Designing a minibinder against MLP-like protein 34

The target is MLP-like protein 34 from Beta vulgaris subsp. vulgaris: MAQFHKLEKEVELKCCADKIFQMFLANQSNIPDVCSHNVQSNKVLQGGWTCVGSTRKWDCVIDGKAQCIIERIDAIDEENKIIYRSMVDADILKIHYKTFANKFQVIPKENECCVLKLTFEYEKINEDAPEPHQIMEFSLDTINKLACHLASAN

The starting binder is: GEDEMDDIMFLIARANFLREEGNETGDEALKKEAKALFREIAARMIELGFDPEKNSNAKYVVEAIQQ

Computed backbone of the complex, before any changes:
């Protein structure tokens, strides 16, 4: 049976949990306008923005290099504010990982704050594949920038 | 609980990856493995009380068995 690895980080955000959750669900098409340095464009390839099984393309810059990532939504738990996604085609990931999935969870906290928990689950192509810290740091940087925007948009 | 739900949801991702690989390579064994995994996932979701007519994740899994 294949061995799956995990990398998990939490970050505290000073924005409403519903707002950041919806940014990554119903309002995904707005991300390039808000965070244009990190993400230059996105578009739905199959299905719709909020449909289980749907795919979208992300054009982004990671460590100064342009990347194209095809992402599928595998599952959505709106009640608990969780989205499960997979990176199904991304050159930066395919050189290291056979499969790459994530769990994006928003945990509401007091005073219109929340905790964002991001968990990667991945299968390495070999033992030399690094832990995906580069992708985690890019993801958290993007999330922090979006959260700052949402907090200021009162 | 939540750990069991996480396991089920990550299994959906794995089943999707198997199906995609089977489709890309024409490997019928991988396609059969993906369907078997979707059936297992569907059974576990139904046991937990998820209704494919009301839950979009369960609906997706049941529909994936047909593909």
């Amino acid at each position: 049976m294949a061995q799956f690895h995990k990398l998990e980080k939490e970050v505290e955000l000073k924005c409403c949990a519903d707002k950041i959750f919806q940014m990554f669900l119903a309002n995904q098409s707005n991300i390039p306008d808000v965070c244009s340095h990190n993400v230059q464009s996105n578009k739905v390839l199959q299905g719709g923005w909020t449909c289980v099984g749907s795919t979208r393309k992300w054009d982004c810059v990671i460590d100064g290099k342009a990347q194209c990532i095809i992402e599928r939504i595998d599952a959505i738990d709106e009640e608990n504010k969780i989205i499960y996604r997979s990176m199904v085609d991304a050159d930066i990931l395919k050189i290291h990982y056979k499969t790459f999935a994530n769990k994006f969870q928003v945990i509401p906290k007091e005073n219109e704050c929340c905790v964002l928990k991001l968990t990667f689950e991945y299968e390495k192509i070999n033992e030399d594949a690094p832990e995906p810290h580069q992708i985690m740091e890019f993801s958290l940087d993007t999330i922090n920038k979006l959260a700052c925007h949402l907090a200021s948009a009162n | 609980g939540e750990d069991e739900m996480d396991d089920i949801m990550f299994l959906i991702a794995r089943a999707n990856f198997l199906r995609e690989e089977g489709n890309e390579t024409g490997d019928e064994a991988l396609k059969k493995e993906a369907k078997a995994l979707f059936r297992e996932i569907a059974a576990r979701m139904i046991e937990l009380g998820f209704d494919p007519e009301k839950n979009s994740n369960a609906k997706y899994v049941v529909e994936a068995i047909q593909q």

All structures and effects on binding described here are computed predictions, and none is a measurement.

1. E20N+N57G. In the starting binder, our first parent sequence, Glu20 forms a salt bridge with target Arg72, while Asn57 rests on target Ala75 and hydrogen-bonds to the Ile76 backbone. What the pair does to predicted binding is weaken it sharply. The variant cannot be placed reliably, plausibly because two polar anchors go at once and glycine loosens the binder's third helix.

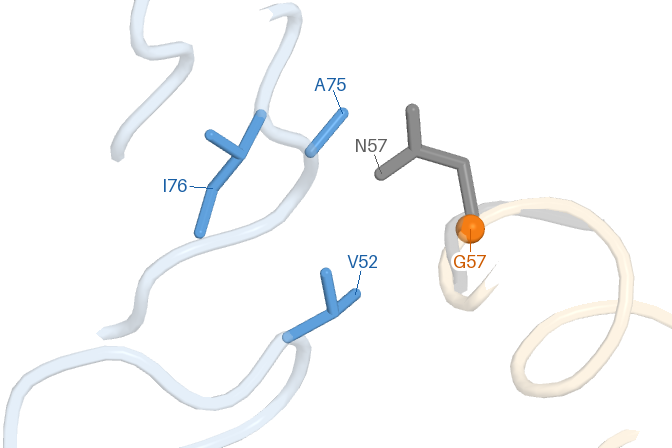
N57G, overlaid on the parent pose near target Val52, Ala75 and Ile76, with the old side chain gray, the new residue orange and target residues blue. Throughout, dashed lines are the polar contacts of just the one model drawn; the text goes by what most predictions agree on, which may be fewer bonds.

2. M9V+E20Q+N57D changes the same two positions, plus Met9, which lies against target Ala75 and Tyr84. When modelled, the combination hurts binding badly. Val9 and Asp57 keep their predecessors' contacts, but Gln20 only grazes target Arg72 and Val88, and binder Asn16 loses its hydrogen bond to target Asp74. Neutralizing position 20 is a likely contributor, though it is not tested alone.

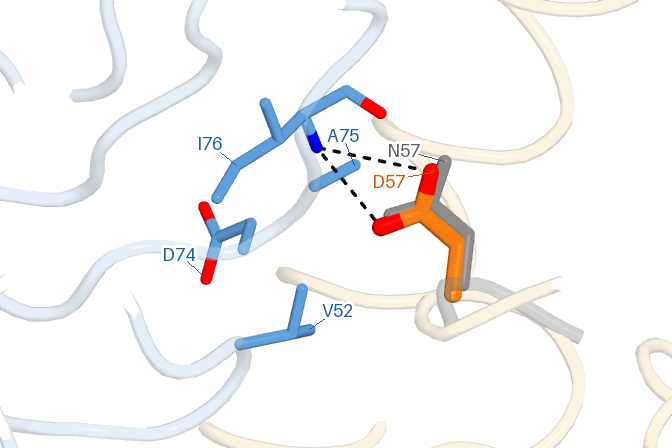
N57D beside target Val52, Asp74, Ala75 and Ile76.

3. F10R+S56Q. Phe10 spreads across the target's sheet, touching Tyr84, Ala101, Asn102, Lys103 and Glu121, while Ser56 hardly reaches target Val52. Relative to the parent sequence, this variant improves predicted binding, and it becomes the new parent. Arg10 stays against target Tyr84 and forms a salt bridge with Glu121. The longer Gln56 reaches a target loop, lying along Cys51 and Val52 and hydrogen-bonding to the backbone of Thr50 and Val52. Either new polar attachment could account for the gain.

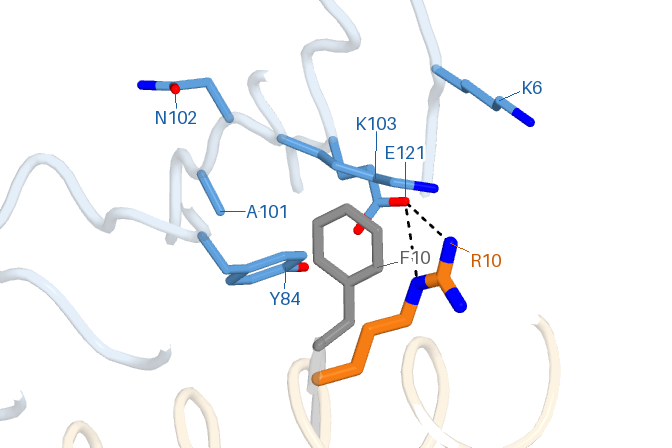
F10R among target Tyr84, Ala101, Lys103 and Glu121.

4. A13I+E20M+Y60H. Ala13 sits against target Asp74 and Tyr84, Glu20 pairs with target Arg72, and Tyr60 covers target Val52 and Gly53. From what the model says, these substitutions likely diminish binding a great deal. Ile13 additionally reaches target Ala101, but Met20 trades the salt bridge for contact with target Val88, and His60 loses target Gly53. The added hydrophobic contact apparently cannot repay those losses.

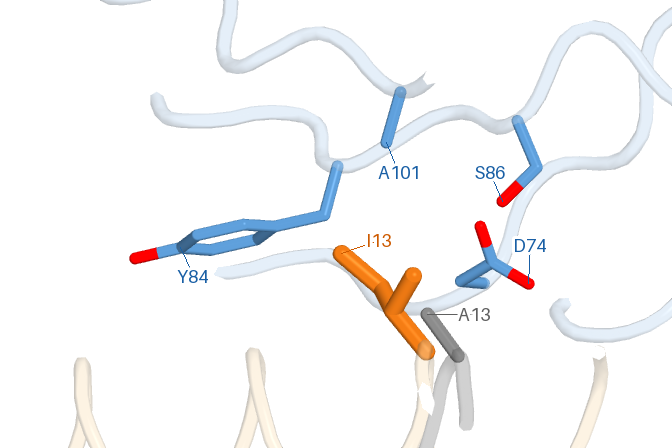
A13I facing target Asp74, Tyr84, Ser86 and Ala101.

5. L30I+M45L+V62Q alters residues in the binder's second and third helices that have no lasting contact with the target. On computed binding, the variant underperforms the parent sequence. The new residues also stay off the target, so contacts do not explain the result. A change in the binder's own packing is possible.

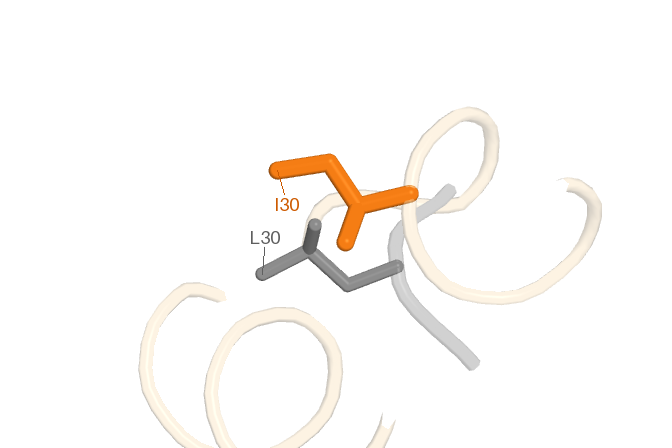
L30I, with no target residue near enough to draw.

6. M5Y+A13L+N16E. Met5 brushes target Asp77, Ala13 meets target Asp74 and Tyr84, and Asn16 leans on target Arg72 while hydrogen-bonding to Asp74. The predicted effect is to weaken binding severely, and no dependable complex emerges. Glu16 would put a carboxylate beside target Asp74, and Leu13 may be too large for a spot so close to the sheet.

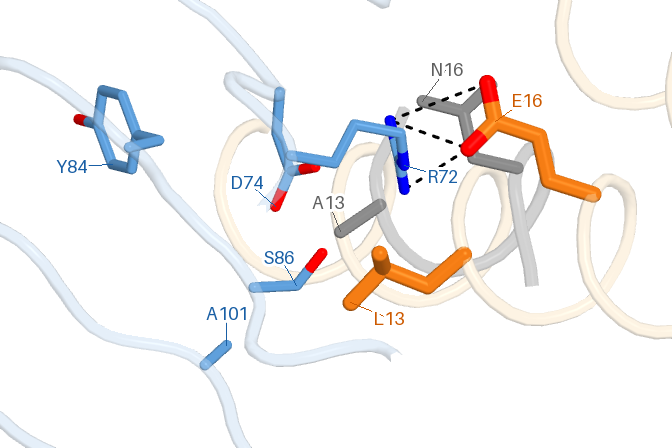
A13L+N16E near target Arg72, Asp74 and Tyr84.

7. M9L+I12W+N16S. Met9 now nestles among target Ala75, Asp77, Ile82 and Tyr84. Ile12 touches target Asp74, the hydrogen-bond partner of binder Asn16. Evaluated together, the substitutions hurt predicted binding greatly, leaving the binder's placement uncertain. Serine may be too short to keep that bond, while branched leucine and bulky tryptophan could each disturb how the first helix sits.

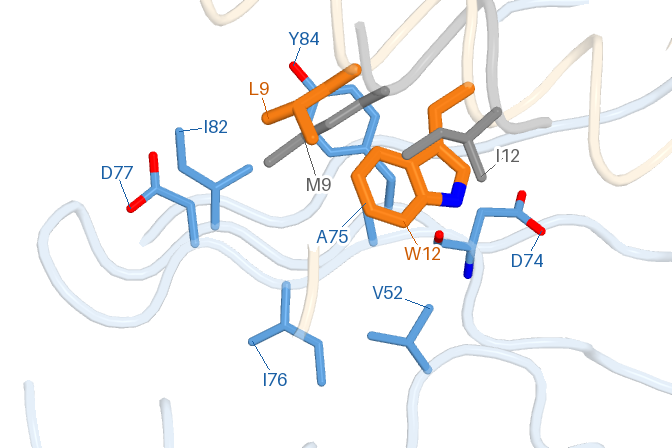
M9L+I12W with target Asp74, Ala75, Ile82 and Tyr84.

8. E2R+M9K+R10L. Glu2 hydrogen-bonds to target Gln105, Met9 covers the patch around target Ile82, and Arg10 pairs with target Glu121. What this variant does to modelled binding, relative to the parent sequence, is reduce it drastically. There is no trustworthy structure to inspect, but Lys9 would bring charge onto a largely nonpolar patch, and Leu10 cannot form the salt bridge.

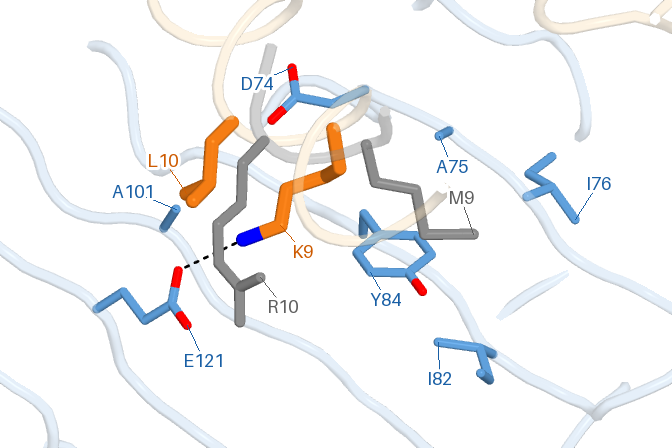
M9K+R10L near target Ala75, Ile82, Tyr84 and Glu121.

9. E2Q+N57L. Glu2 hydrogen-bonds to target Gln105, and Asn57 to the backbone of target Ile76 while touching Ala75. The prediction is that this pair likely diminishes binding by a wide margin. The binder finds no convincing position. Glutamine can still hydrogen-bond whereas a leucine side chain cannot, so position 57 is the likelier cause, though the two are not separated.

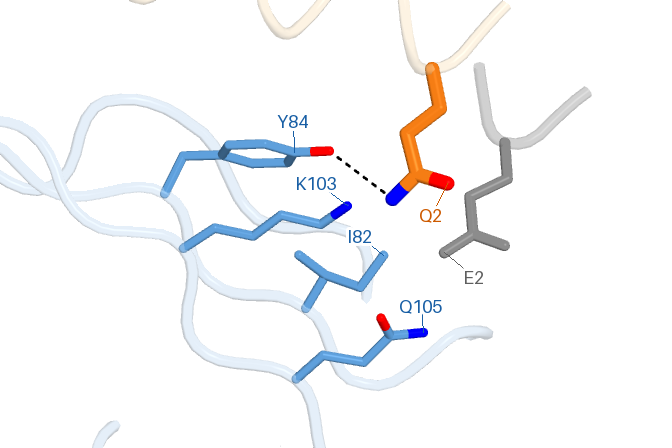
E2Q with target Ile82, Tyr84, Lys103 and Gln105.

10. D6R+I12T+Y60N. Asp6 forms a salt bridge with target Lys103, Ile12 contacts target Asp74, and Tyr60 lies over target Val52 and Gly53. The variant is predicted to fall far short of the parent sequence, and its docking is unresolved. Arg6 would turn attraction to target Lys103 into repulsion, and the smaller polar residues at 12 and 60 probably give up packing.

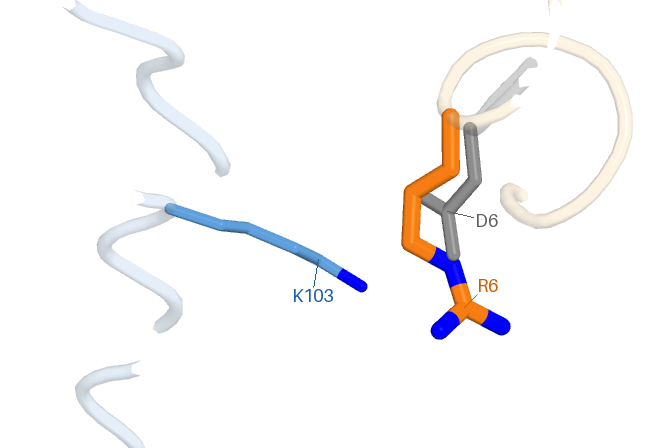
D6R, overlaid on the parent pose beside target Lys103.

11. A13V+D27S+F50L. Ala13 faces target Asp74 and Tyr84, while Asp27 and Phe50 lie in binder loops without persistent target contacts. What these substitutions do to predicted binding is strengthen it, and all are carried forward. Val13 keeps the same neighbors, and the loop residues remain off the interface. Elsewhere, binder Glu2 meets target Asn80, Asp6 hydrogen-bonds to target Tyr84, and Glu21 pairs with target Lys98. Valine may seat the helix more snugly, though the loop changes could contribute indirectly.

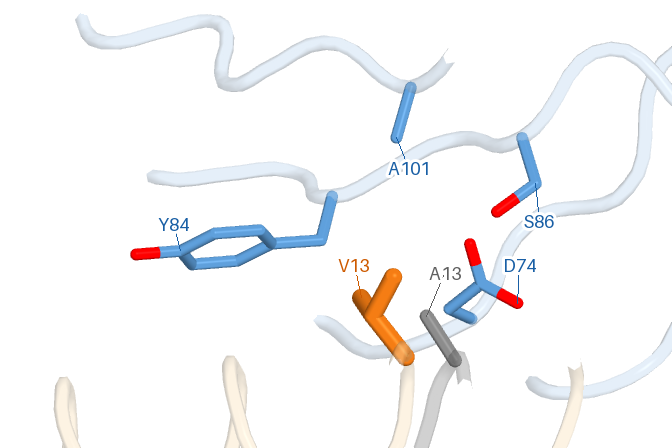
A13V against target Asp74, Tyr84, Ser86 and Ala101.

12. D3E+F17H+E20D. Asp3 has no regular partner, Phe17 rests on target Thr99, and Glu20 pairs with target Arg72. When modelled, the combination helps binding, and it becomes the parent sequence. His17 keeps the contact with target Thr99 and adds a hydrogen bond to Ser86. Asp20 preserves the salt bridge, and Glu3 stays clear of the target. A polar ring plausibly suits these hydroxyl-bearing strand residues, and the gain comes despite binder Arg19 now lying near the like-charged target Arg72.

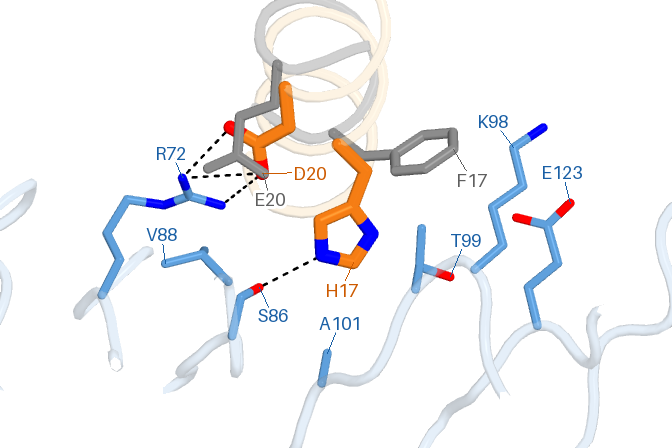
F17H+E20D among target Arg72, Ser86, Val88 and Thr99.

13. M9K+N16Y+E21N. Met9 touches target Ala75, Ile76, Asp77, Ile82 and Tyr84, Asn16 hydrogen-bonds to target Asp74, and Glu21 pairs with target Lys98. Relative to the parent sequence, the variant greatly reduces predicted binding. The binder shifts, with Lys9 keeping target Tyr84 but turning to the Asn102 backbone. Tyr16 touches target Arg72 without the Asp74 bond, and Asn21 disengages. Losing attachments along much of the helix probably explains the movement.

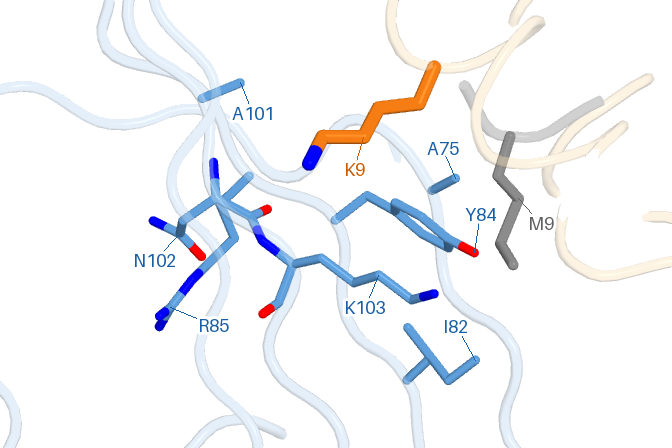
M9K with target Ala75, Ile82, Tyr84 and Asn102.

14. R10F+V13A+Q56S restores three starting residues. Arg10 pairs with target Glu121, Val13 touches target Asp74 and Tyr84, and Gln56 holds the target's Thr50 to Val52 loop. From what the model says, the reversion likely diminishes binding. Phe10 regains its broad footprint without the salt bridge, Ala13 loses target Tyr84, and Ser56 only skims the loop. This supports the earlier substitutions as a group, without ranking them.

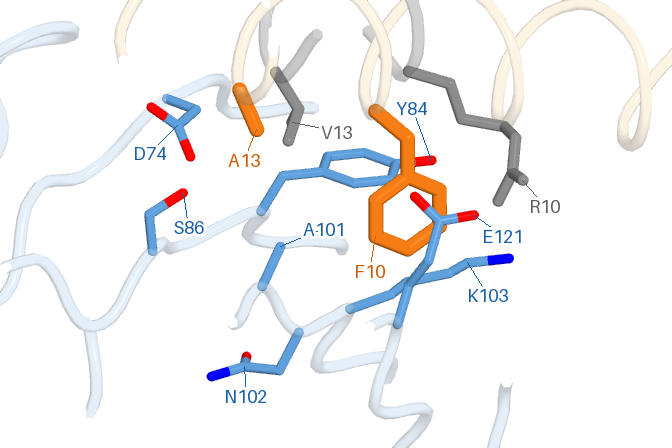
R10F+V13A over target Asp74, Tyr84, Ala101 and Glu121.

15. V13T+Q56L+Y60W. Val13 abuts target Asp74 and Tyr84, Gln56 hydrogen-bonds to the target loop's backbone, and Tyr60 covers target Val52 and Gly53. In the prediction, this binder badly underperforms the parent sequence and has no well-defined placement. Leu56 cannot make the side-chain hydrogen bonds, Trp60 may crowd the loop, and Thr13 is more polar than valine despite its similar shape.

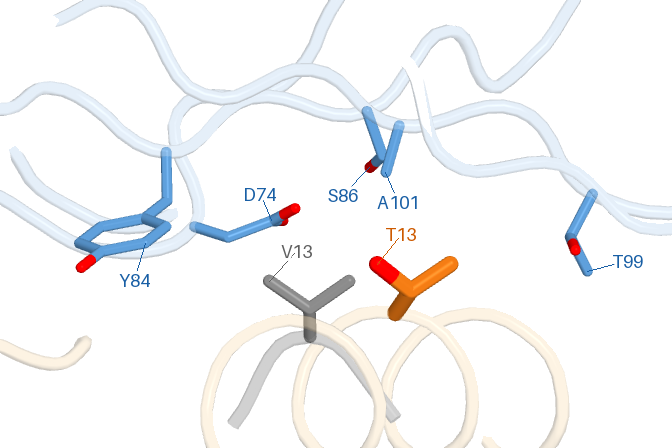
V13T near target Asp74, Tyr84, Ser86 and Ala101.

16. V13R+N16D. Both old residues meet target Asp74, Val13 through packing and Asn16 through a hydrogen bond. What the pair does to expected binding is weaken it greatly. Yet Arg13 forms salt bridges with target Asp74 and Glu121, and Asp16 forms one with target Arg72. Asp16 also sits near the like-charged target Asp74, and binder Met9 loses target Ile76 and Asp77. The new ion pairs seem not to offset repulsion and disturbed packing.

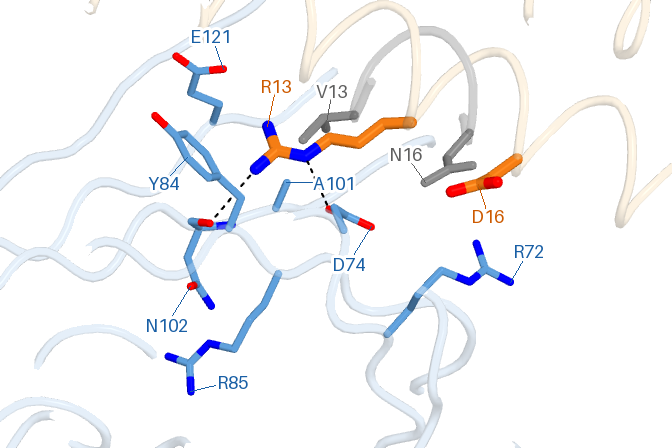
V13R+N16D among target Arg72, Asp74, Asn102 and Glu121.

17. I12Y+Y60F. Ile12 now only brushes target Asp74 and Ala75, and Tyr60 lies on target Val52 and Gly53. Evaluated together, the substitutions hurt predicted binding severely. Tyr12 settles against target Asp74 and Phe60 keeps the old contacts, so the local picture explains little. Binder Glu2, Asp6 and Met9 lose packing with target Asn80, Tyr84 and Ile76 respectively, which suggests that the first helix sits differently.

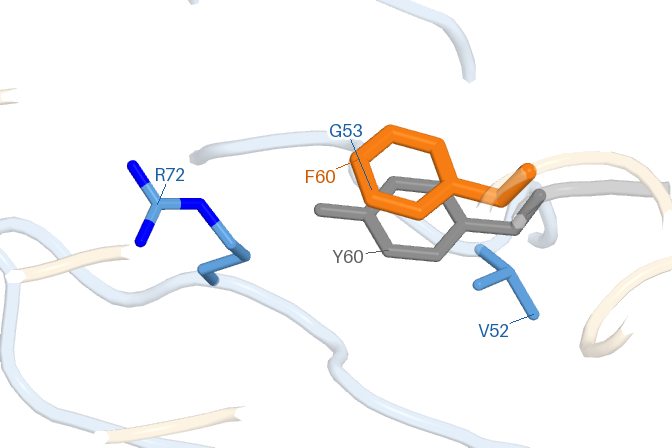
Y60F beside target Val52, Gly53 and Arg72.

18. E2L+D6E. Glu2 touches target Asn80, while Asp6 hydrogen-bonds to target Tyr84 and pairs with Lys103. What this variant does to predicted binding is essentially nothing, so the parent sequence stays. Leu2 still touches target Asn80, and Glu6 keeps the salt bridge while exchanging target Tyr84 for Ile82. At position 6, charge may matter more than length.

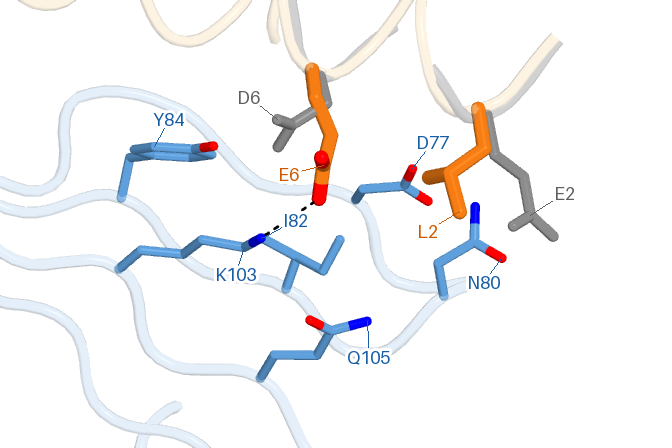
E2L+D6E near target Asn80, Ile82, Tyr84 and Lys103.

The best design is variant 12, which carries D3E+F10R+A13V+F17H+E20D+D27S+F50L+S56Q and is predicted to bind far better than the start, with a confidently modelled interface: GEEEMDDIMRLIVRANHLRDEGNETGSEALKKEAKALFREIAARMIELGLDPEKNQNAKYVVEAIQQ

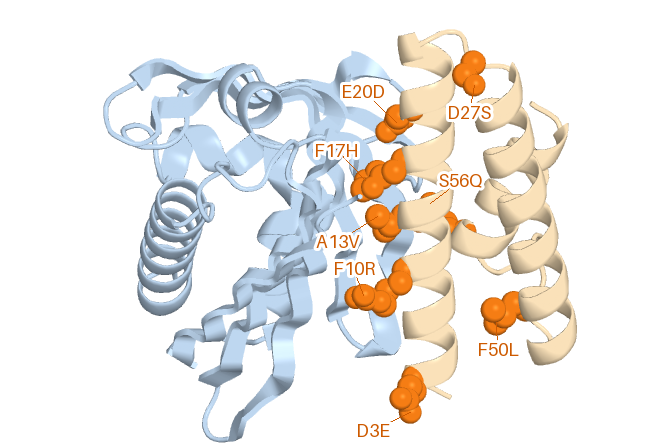
The final complex, with the target pale blue, the binder pale orange and side chains that differ from the start as orange spheres.

The predictions favor a first helix that lies across the target's sheet and matches its charges: an acid at binder position 6 for target Lys103, arginine at 10 for Glu121, an acid at 20 for Arg72 and glutamate at 21 for Lys98. Between these, they favor flexible, nonpolar Met9 and compact Val13 around target Tyr84, with Asn16 and His17 hydrogen-bonding to target Asp74 and Ser86. On the third helix, they favor the amides Gln56 and Asn57, which engage target backbone, and Tyr60 over target Val52 and Gly53.

Because substitutions always come in groups, each preference is an inference. With that caution, the predictions argue against reversing the charge at binder position 6, neutralizing 20, putting lysine at 9, an acid at 16 or bulky side chains at 12 and 13, and giving up the amides at 56 and 57 or the tyrosine at 60.